# Antibody mutations against a HEPN domain-containing protein

The target is a HEPN domain-containing protein from the DPANN group: MNTELMNWEQCKEEFIREVHVDYDKVRSILKMCAVRLRVLEQIQLDDETASIIAEDYYEIVKEYLTALMLTNGLKSSNHECLVSFFNQKYSDKDYEVKLLYELKKVRNRISYEGFFVDKSYVQRNKLEWQHIIELLDKEIKEKLKSN

The starting antibody Fv, numbered sequentially along each chain, is: VH: QVQLQESGPGLVKPSETLSLTCTVSGGSISTSGDYWGWIRQPPGKGLEWIGSIYHSGRTNYNPSLKSRVTISVDTSKNQFSLKMNSMTAADTAVYYCARGTRHRDEDGLISRSLTFDYWGQGTLVTVSS VL: QSALTQPPSVSGAPGQRVAISCTGSSAVIPGRGQLHWYQQLPRTAPKLLIYGTSKRRSGVPDRFSGSQSGTSASLVITGLQPEDEADYFCQSLDKNLNAQVFGTGTKVTVL

In silico complex, binder last:
Amino acid sequence: MNTELMNWEQCKEEFIREVHVDYDKVRSILKMCAVRLRVLEQIQLDDETASIIAEDYYEIVKEYLTALMLTNGLKSSNHECLVSFFNQKYSDKDYEVKLLYELKKVRNRISYEGFFVDKSYVQRNKLEWQHIIELLDKEIKEKLKSN
Amino acid sequence: QVQLQESGPGLVKPSETLSLTCTVSGGSISTSGDYWGWIRQPPGKGLEWIGSIYHSGRTNYNPSLKSRVTISVDTSKNQFSLKMNSMTAADTAVYYCARGTRHRDEDGLISRSLTFDYWGQGTLVTVSS
Amino acid sequence: QSALTQPPSVSGAPGQRVAISCTGSSAVIPGRGQLHWYQQLPRTAPKLLIYGTSKRRSGVPDRFSGSQSGTSASLVITGLQPEDEADYFCQSLDKNLNAQVFGTGTKVTVL
């Protein structure tokens, strides 16, 4: 468990608000995520594209987490609270929570801290990021079927 | 152990071109991940990065100097070079060559900053008529 | 003009602690790990002391330490020795210009 992750109670108090569930908006987010993922997978991975690919995986995951939260009638003003929401919702997914937190951290370091990743970094992590996307896609689609 | 040595003229006339060479020994200039830099220091003043080159020939220059600077590499001689056009008195400085590497942290991320871990002894270049 | 600012000088008696700040905007002091420190003894080339904000180069005594909080980095020398009298420079990346930047330099005087 990542002890640096903001706990859900703090998130609810400071960053979470209740919203009416708009399932058409959720479907629209999923459609755009699918398009972004297809485009991303056409980019040839090399040392020059690796950081862009990692950042794009983060953006796709962030949008999936946003959609998942929306299916639960919630919206967050803080990206870390998207991960905290997932953590409190899935008690048996500690590994995936760690991956989500690390991906958020990597994106911030690339975007704001003057770092980059190489080809091998993406190769080592890409399957795990795809696993998370598949999990989120499945969970959201189950909610959509029930409604 | 990697060693670097600057060579070139110590006196340059105003408006002329400075040409310096750095000879690398105790290691190969073509080593993957190694960058080769020029840094200067006016007497009694601070350090200014001029630019760097990778063994492939790819360069990166200080924007304030870019219009007058060319850095090149000759891998067969294990050397890299600096040319700086239109020299003025403000360019009087000690010129250093240095090896730069990038720091890889515990998470596997690579810094865009260069770490200059080996330096030449420096050569004073005076711009005077 | 340098975008990394250091005090022009600091001093201390032997055995004391001195600290050298290095400050700039988030463009030149981004997150930790981009900033390095060099020691320059009189009439010699700079020598790398600290890289990646806080990591000591092999052979550098542990009385030298580096840290960073926000856009402020610090080099601390504890147990100050006469041989520590030198100029010290921080160096980082300007991430917007993709350019290496050295700080303005600090002269350390041992009293």

All structures and binding effects here are computed predictions, not experimental findings.

## Heavy Phe102, heavy Met110 and light His34

For phenylalanine in place of heavy Arg102, methionine in place of heavy Ile110 and histidine in place of light Gln34, predicted binding improves greatly. Both heavy positions, in CDR-H3, still pack against target Phe116, which plausibly prefers an aromatic neighbor to a charged one. Met110 keeps the backbone hydrogen bond to Phe116 but leaves target Asp118.

In CDR-L1, His34 still packs on target Gly114 and Phe115 and bonds to the backbone of target Glu113, though no longer to Gly114. Heavy Arg104 now lies near the like-charged target Arg124. No single mutation can be credited, and all three carry forward as the current lead.

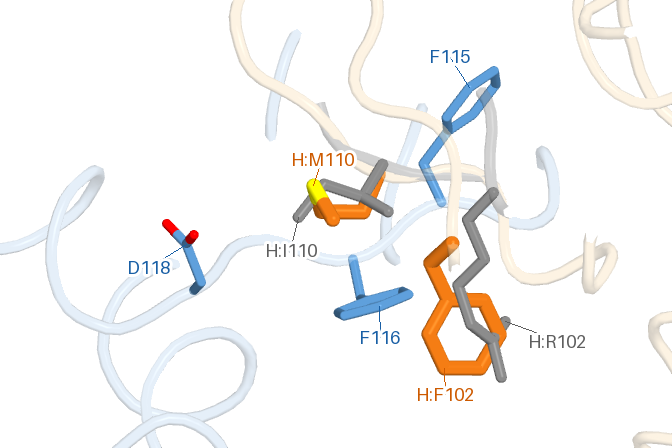
Heavy Met110 and Phe102 near target Phe115, Phe116 and Asp118, with old side chains gray, new ones orange and target residues blue. In every panel, a dashed line is a polar contact in that particular model; the text follows the consensus of the predictions, so the two can differ.

## Heavy Pro104, Thr111 and Lys112

With proline in place of heavy Arg104, threonine in place of heavy Ser111 and lysine in place of heavy Arg112, predicted binding falls. Pro104 escapes target Arg124 but forfeits a salt bridge to target Asp118. Thr111 still packs on target Phe115, whereas Lys112 loses that ring while keeping its backbone bond to target Gly114. Light His34 gains a bond to Gly114, apparently too little compensation.

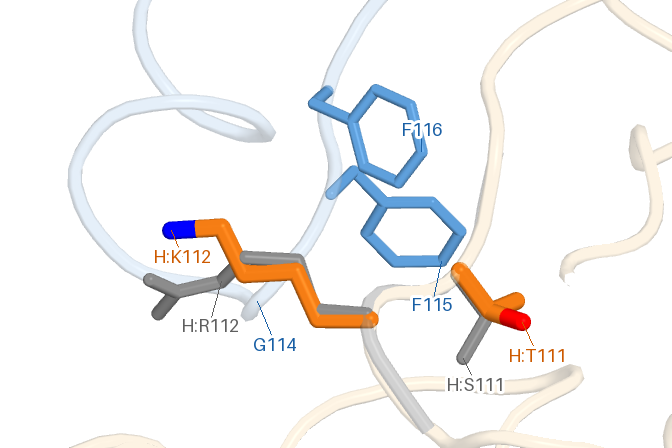
Heavy Lys112 and Thr111 with target Gly114, Phe115 and Phe116.

## Heavy Tyr102, light Ser30 and light Tyr95

Introduced into the current lead, tyrosine in place of heavy Phe102, serine in place of light Pro30 and tyrosine in place of light Lys95 are a predicted setback. Tyr102 still packs on target Phe116, so the light chain offers the clearer explanation. Ser30 loses proline's packing on target Glu113, and Tyr95, in CDR-L3, trades a hydrogen bond to the backbone of target Tyr112 for packing on target Gly114.

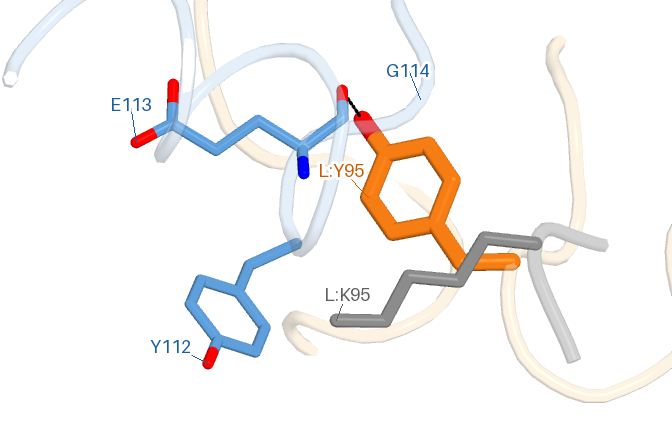
Light Tyr95 with target Tyr112, Glu113 and Gly114.

## Heavy Glu105, heavy Trp111 and light Trp95

Next come glutamate in place of heavy Asp105 and tryptophan in place of both heavy Ser111 and light Lys95: predicted binding worsens sharply. No reliable complex emerges, so the new contacts are unknown. Asp105 pairs with target Arg109 in the lead, and glutamate keeps that charge. The larger suspicion falls on two bulky rings, at sites facing target Phe115 and Tyr112.

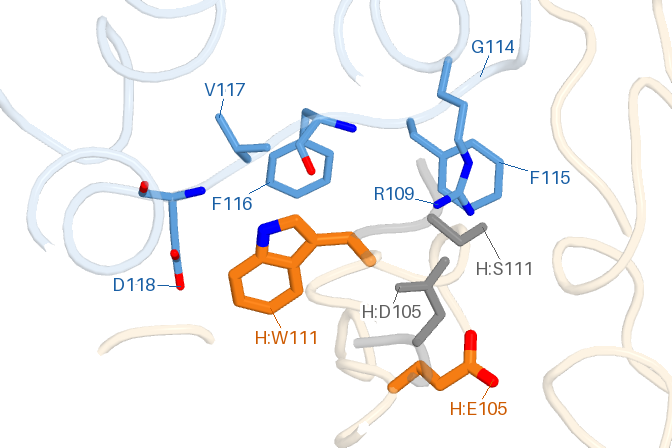
Heavy Trp111 and Glu105, overlaid on the lead's pose, near target Arg109, Phe115 and Phe116.

## Heavy Tyr104, Tyr105 and Ile111

If tyrosine goes in place of both heavy Arg104 and heavy Asp105, and isoleucine in place of heavy Ser111, binding is expected to go far down. The candidate's placement is uncertain. Neutral tyrosines cannot reproduce the salt bridges to target Asp118 and Arg109, and branched isoleucine may crowd target Phe115.

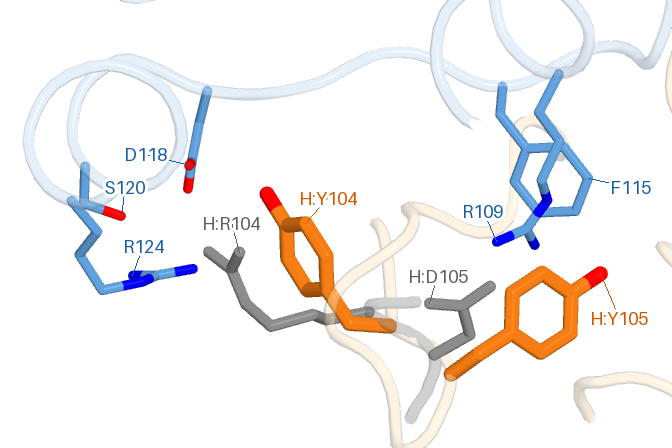
Heavy Tyr104 and Tyr105, overlaid on the lead's pose, near target Arg109, Asp118 and Arg124.

## Heavy Lys58, heavy Glu112 and light Ser32

As for lysine in place of heavy Arg58, glutamate in place of heavy Arg112 and serine in place of light Arg32, predicted binding suffers badly, with no dependable pose. In the lead, Arg58 of CDR-H2 pairs with target Glu48, and Arg32 only grazes target Phe115. Arg112 lies along target Gly114 to Phe116, so reversing its charge near target Glu113 is a plausible cause.

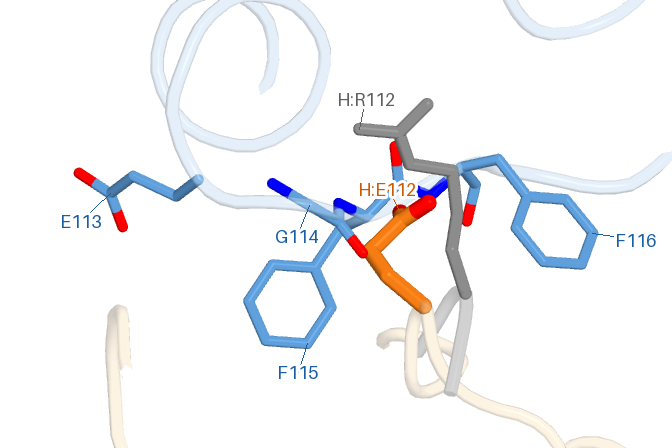
Heavy Glu112, overlaid on the lead's pose, near target Glu113 through Phe116.

## Heavy Tyr110, heavy Gly111 and light Phe34

With tyrosine in place of heavy Met110, glycine in place of heavy Ser111 and phenylalanine in place of light His34, predicted binding falls steeply. The antibody cannot be confidently placed. Phenylalanine lacks histidine's means of bonding to target Glu113, while glycine may loosen the CDR-H3 segment that meets target Phe115 and Phe116.

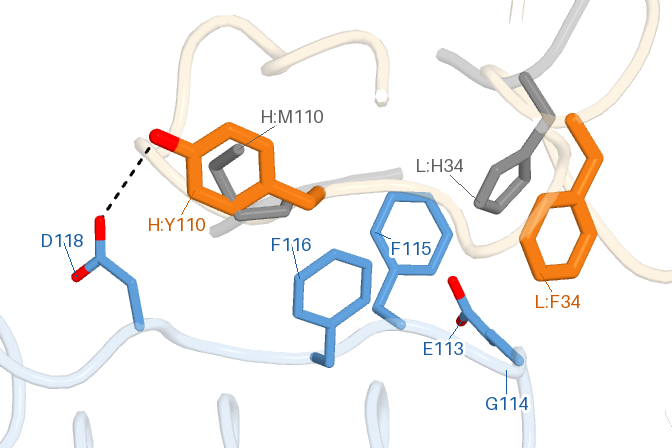
Heavy Tyr110 and light Phe34 with target Glu113, Phe115, Phe116 and Asp118.

## Heavy Leu34, heavy Gln105 and light Asn32

Taken together, leucine in place of heavy Asp34, glutamine in place of heavy Asp105 and asparagine in place of light Arg32 are a predicted improvement. Gln105 gives up the salt bridge to target Arg109 and packs on target Phe115. The bridge may be expendable because heavy Asp107 also pairs with Arg109.

Heavy position 34, in CDR-H1, has no lasting target contact before or after, and light position 32 still just brushes Phe115, so contacts cannot explain any contribution from them. All three mutations join the current lead.

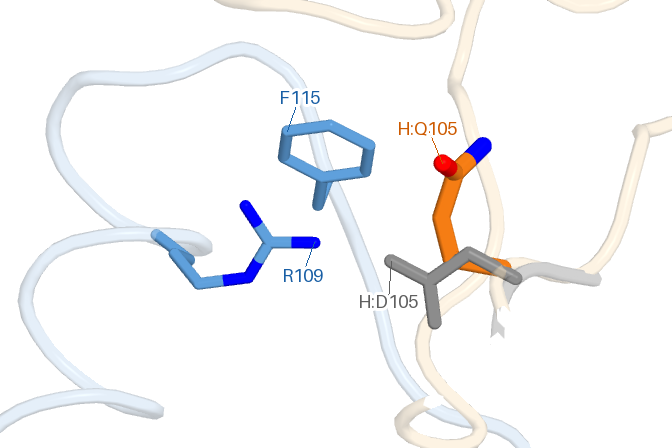
Heavy Gln105 with target Arg109 and Phe115.

## Heavy Arg107, heavy Met111 and light Gln34

Here the mutations are arginine in place of heavy Asp107, methionine in place of heavy Ser111 and glutamine in place of light His34: predicted binding worsens greatly, and the pose is unresolved. Arg107 puts a positive charge where the remaining acidic partner of target Arg109 sits, inviting repulsion. Met111 adds bulk by target Phe115. Gln34 is less suspect, since it hydrogen-bonds to the target in the starting design.

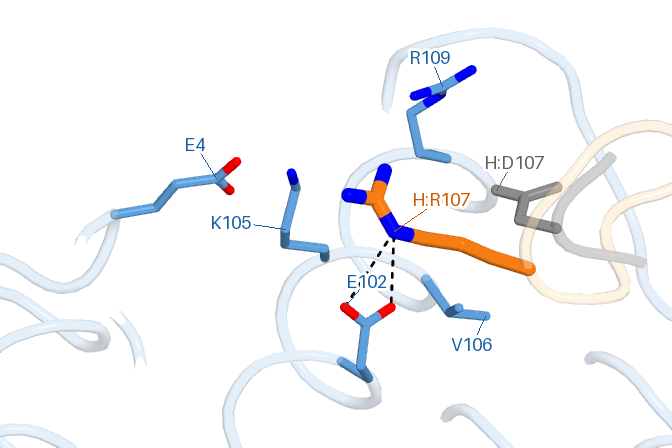
Heavy Arg107 with target Glu102, Lys105, Val106 and Arg109.

## Heavy Glu105, heavy Phe110 and light Gly34

If glutamate goes in place of heavy Gln105, phenylalanine in place of heavy Met110 and glycine in place of light His34, modelled binding drops heavily. Glu105 only skims target Arg109 and Phe115. Phe110 keeps its hold on target Phe116 and reaches target Asp118, but Gly34 loses the bond to target Glu113 and most of histidine's packing.

Light Pro30 also leaves Glu113, and heavy Leu109 leaves target Val106. New packing by light Lys95 on target Glu113 and Gly114 seems unable to offset these losses.

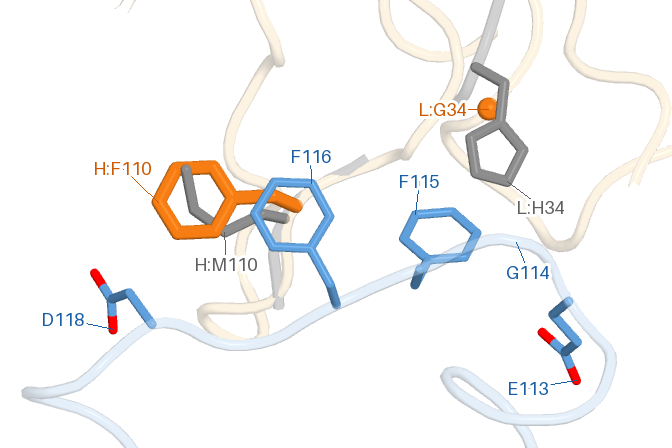
Heavy Phe110 and light Gly34 with target Glu113, Phe115, Phe116 and Asp118.

## Heavy Ser102, heavy Thr108 and light Asp95

For serine in place of heavy Phe102, threonine in place of heavy Gly108 and aspartate in place of light Lys95, predicted binding suffers severely. No trustworthy arrangement is found. Serine offers target Phe116 little surface, and aspartate cannot donate lysine's hydrogen bond to target Tyr112. Threonine may also strain the loop where Gly108 passes target Tyr121.

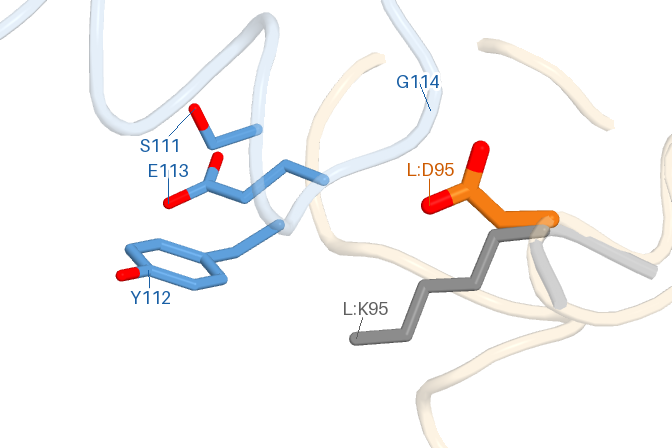
Light Asp95, overlaid on the lead's pose, near target Ser111 through Gly114.

## Heavy Glu107, Tyr109 and Leu110

With glutamate in place of heavy Asp107, tyrosine in place of heavy Leu109 and leucine in place of heavy Met110, predicted binding falls a long way. Despite keeping its charge, Glu107 loses the salt bridge to target Arg109 and only grazes target Tyr121 and Arg124.

Tyr109 retains target Val106, Arg109, Phe115 and Val117 but loses Tyr121, while Leu110 preserves methionine's contacts. Heavy Ser111 leaves Phe115 and heavy Arg104 moves away from Arg124, suggesting that the loop seats differently.

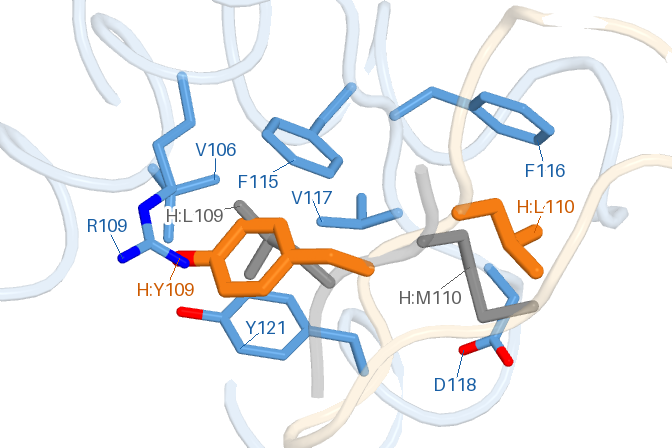
Heavy Tyr109 and Leu110 with target Val106, Arg109, Phe115, Phe116 and Tyr121.

## Heavy Arg109, heavy Lys112 and light Arg31

Applied to the current lead, arginine in place of heavy Leu109, lysine in place of heavy Arg112 and arginine in place of light Gly31 are a major predicted setback. Without a credible pose, the likeliest explanation is a positive charge in leucine's largely hydrophobic site, beside the target's own Arg109. Lysine may again cover target Phe115 poorly, and Arg31 adds bulk near target Glu113.

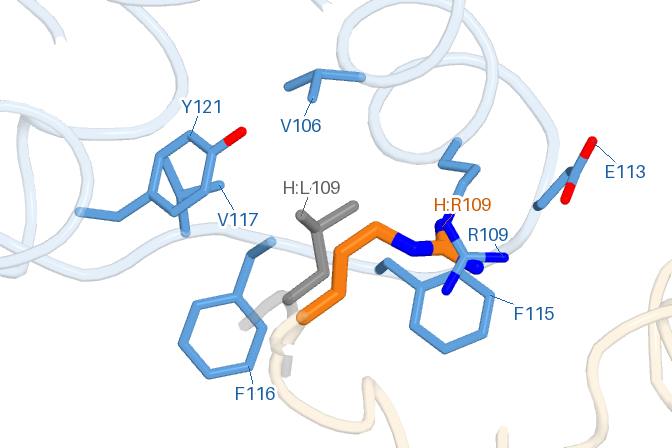
Heavy Arg109, overlaid on the lead's pose, near target Val106, Arg109, Phe115, Val117 and Tyr121.

## Heavy Ile102, heavy Asn111 and light Val30

This candidate has isoleucine in place of heavy Phe102, asparagine in place of heavy Ser111 and valine in place of light Pro30: predicted binding worsens drastically. Its docking is uncertain. The mutations remove a ring beside target Phe116, enlarge the residue beside target Phe115 and replace the rigid proline against target Glu113, and any of these could matter.

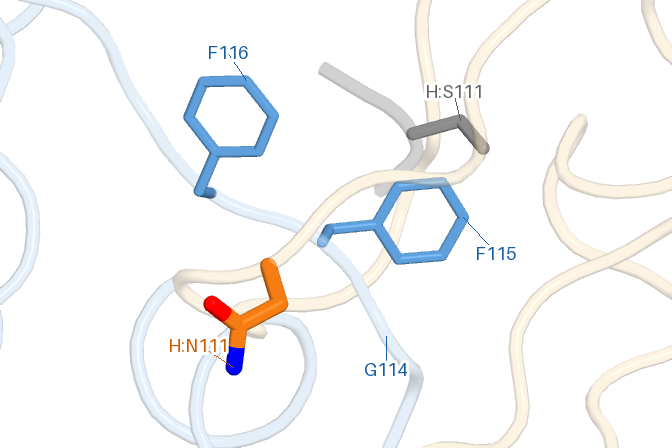
Heavy Asn111, overlaid on the lead's pose, near target Gly114, Phe115 and Phe116.

## Heavy Met105, heavy Ile110 and light Ile95

If methionine goes in place of heavy Gln105, and isoleucine in place of both heavy Met110 and light Lys95, binding is expected to stay about flat. Met105 still packs on target Phe115, and Ile110 keeps target Phe116 while regaining target Asp118. Ile95 loses the bond to target Tyr112, and heavy Leu109 slips off target Val106. These changes may cancel or simply be minor, and the current lead stands.

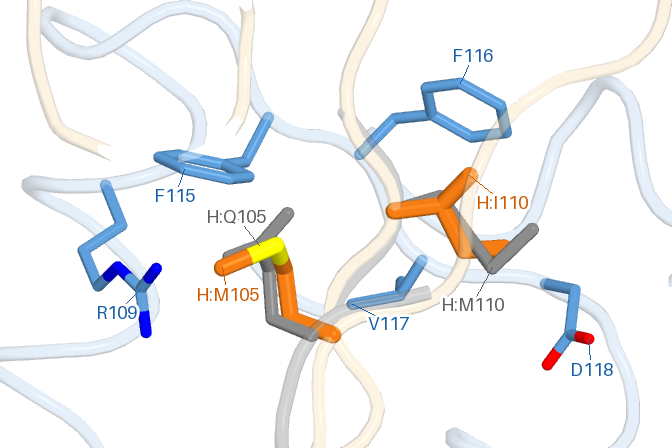
Heavy Ile110 and Met105 with target Arg109, Phe115, Phe116 and Asp118.

## What the predictions favor

The best design carries heavy Leu34, Phe102, Gln105 and Met110, with light Asn32 and His34. Its predicted binding is far better than the start's, although the modelled interface is only moderately certain.

Its sequence is: VH: QVQLQESGPGLVKPSETLSLTCTVSGGSISTSGLYWGWIRQPPGKGLEWIGSIYHSGRTNYNPSLKSRVTISVDTSKNQFSLKMNSMTAADTAVYYCARGTFHRQEDGLMSRSLTFDYWGQGTLVTVSS VL: QSALTQPPSVSGAPGQRVAISCTGSSAVIPGNGHLHWYQQLPRTAPKLLIYGTSKRRSGVPDRFSGSQSGTSASLVITGLQPEDEADYFCQSLDKNLNAQVFGTGTKVTVL

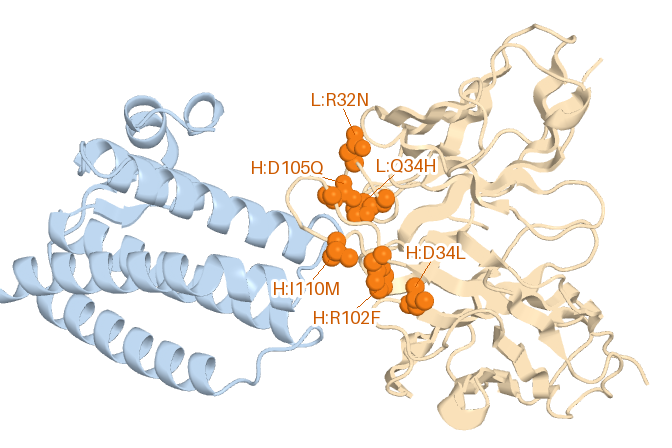
The final complex, with the target pale blue, the antibody pale orange and side chains that differ from the start as orange spheres.

The predictions favor a CDR-H3 that follows the target loop around Phe115 and Phe116, with backbone hydrogen bonds from heavy 110 and 112. Around these, they favor phenylalanine at heavy 102, leucine at 109, methionine or isoleucine at 110, and neutral glutamine or methionine at 105. Serine is the safest choice at heavy 111: every candidate replacing it fares worse, though always alongside other mutations.

The favored charges are heavy Asp107 against target Arg109, heavy Arg104 against target Asp118 and heavy Arg58 against target Glu48, with heavy Arg112 covering the target loop. On the light chain, Pro30 packs on target Glu113, and position 34 appears to need a hydrogen-bond donor such as histidine. Lys95 bonds to target Tyr112, though isoleucine there is tolerated in one combination.

The predictions argue against positive charge at heavy 107 or 109, acidic residues at heavy 112 or light 95, and large aromatics at heavy 111 or light 95. Because every candidate combines mutations, each of these preferences remains an inference.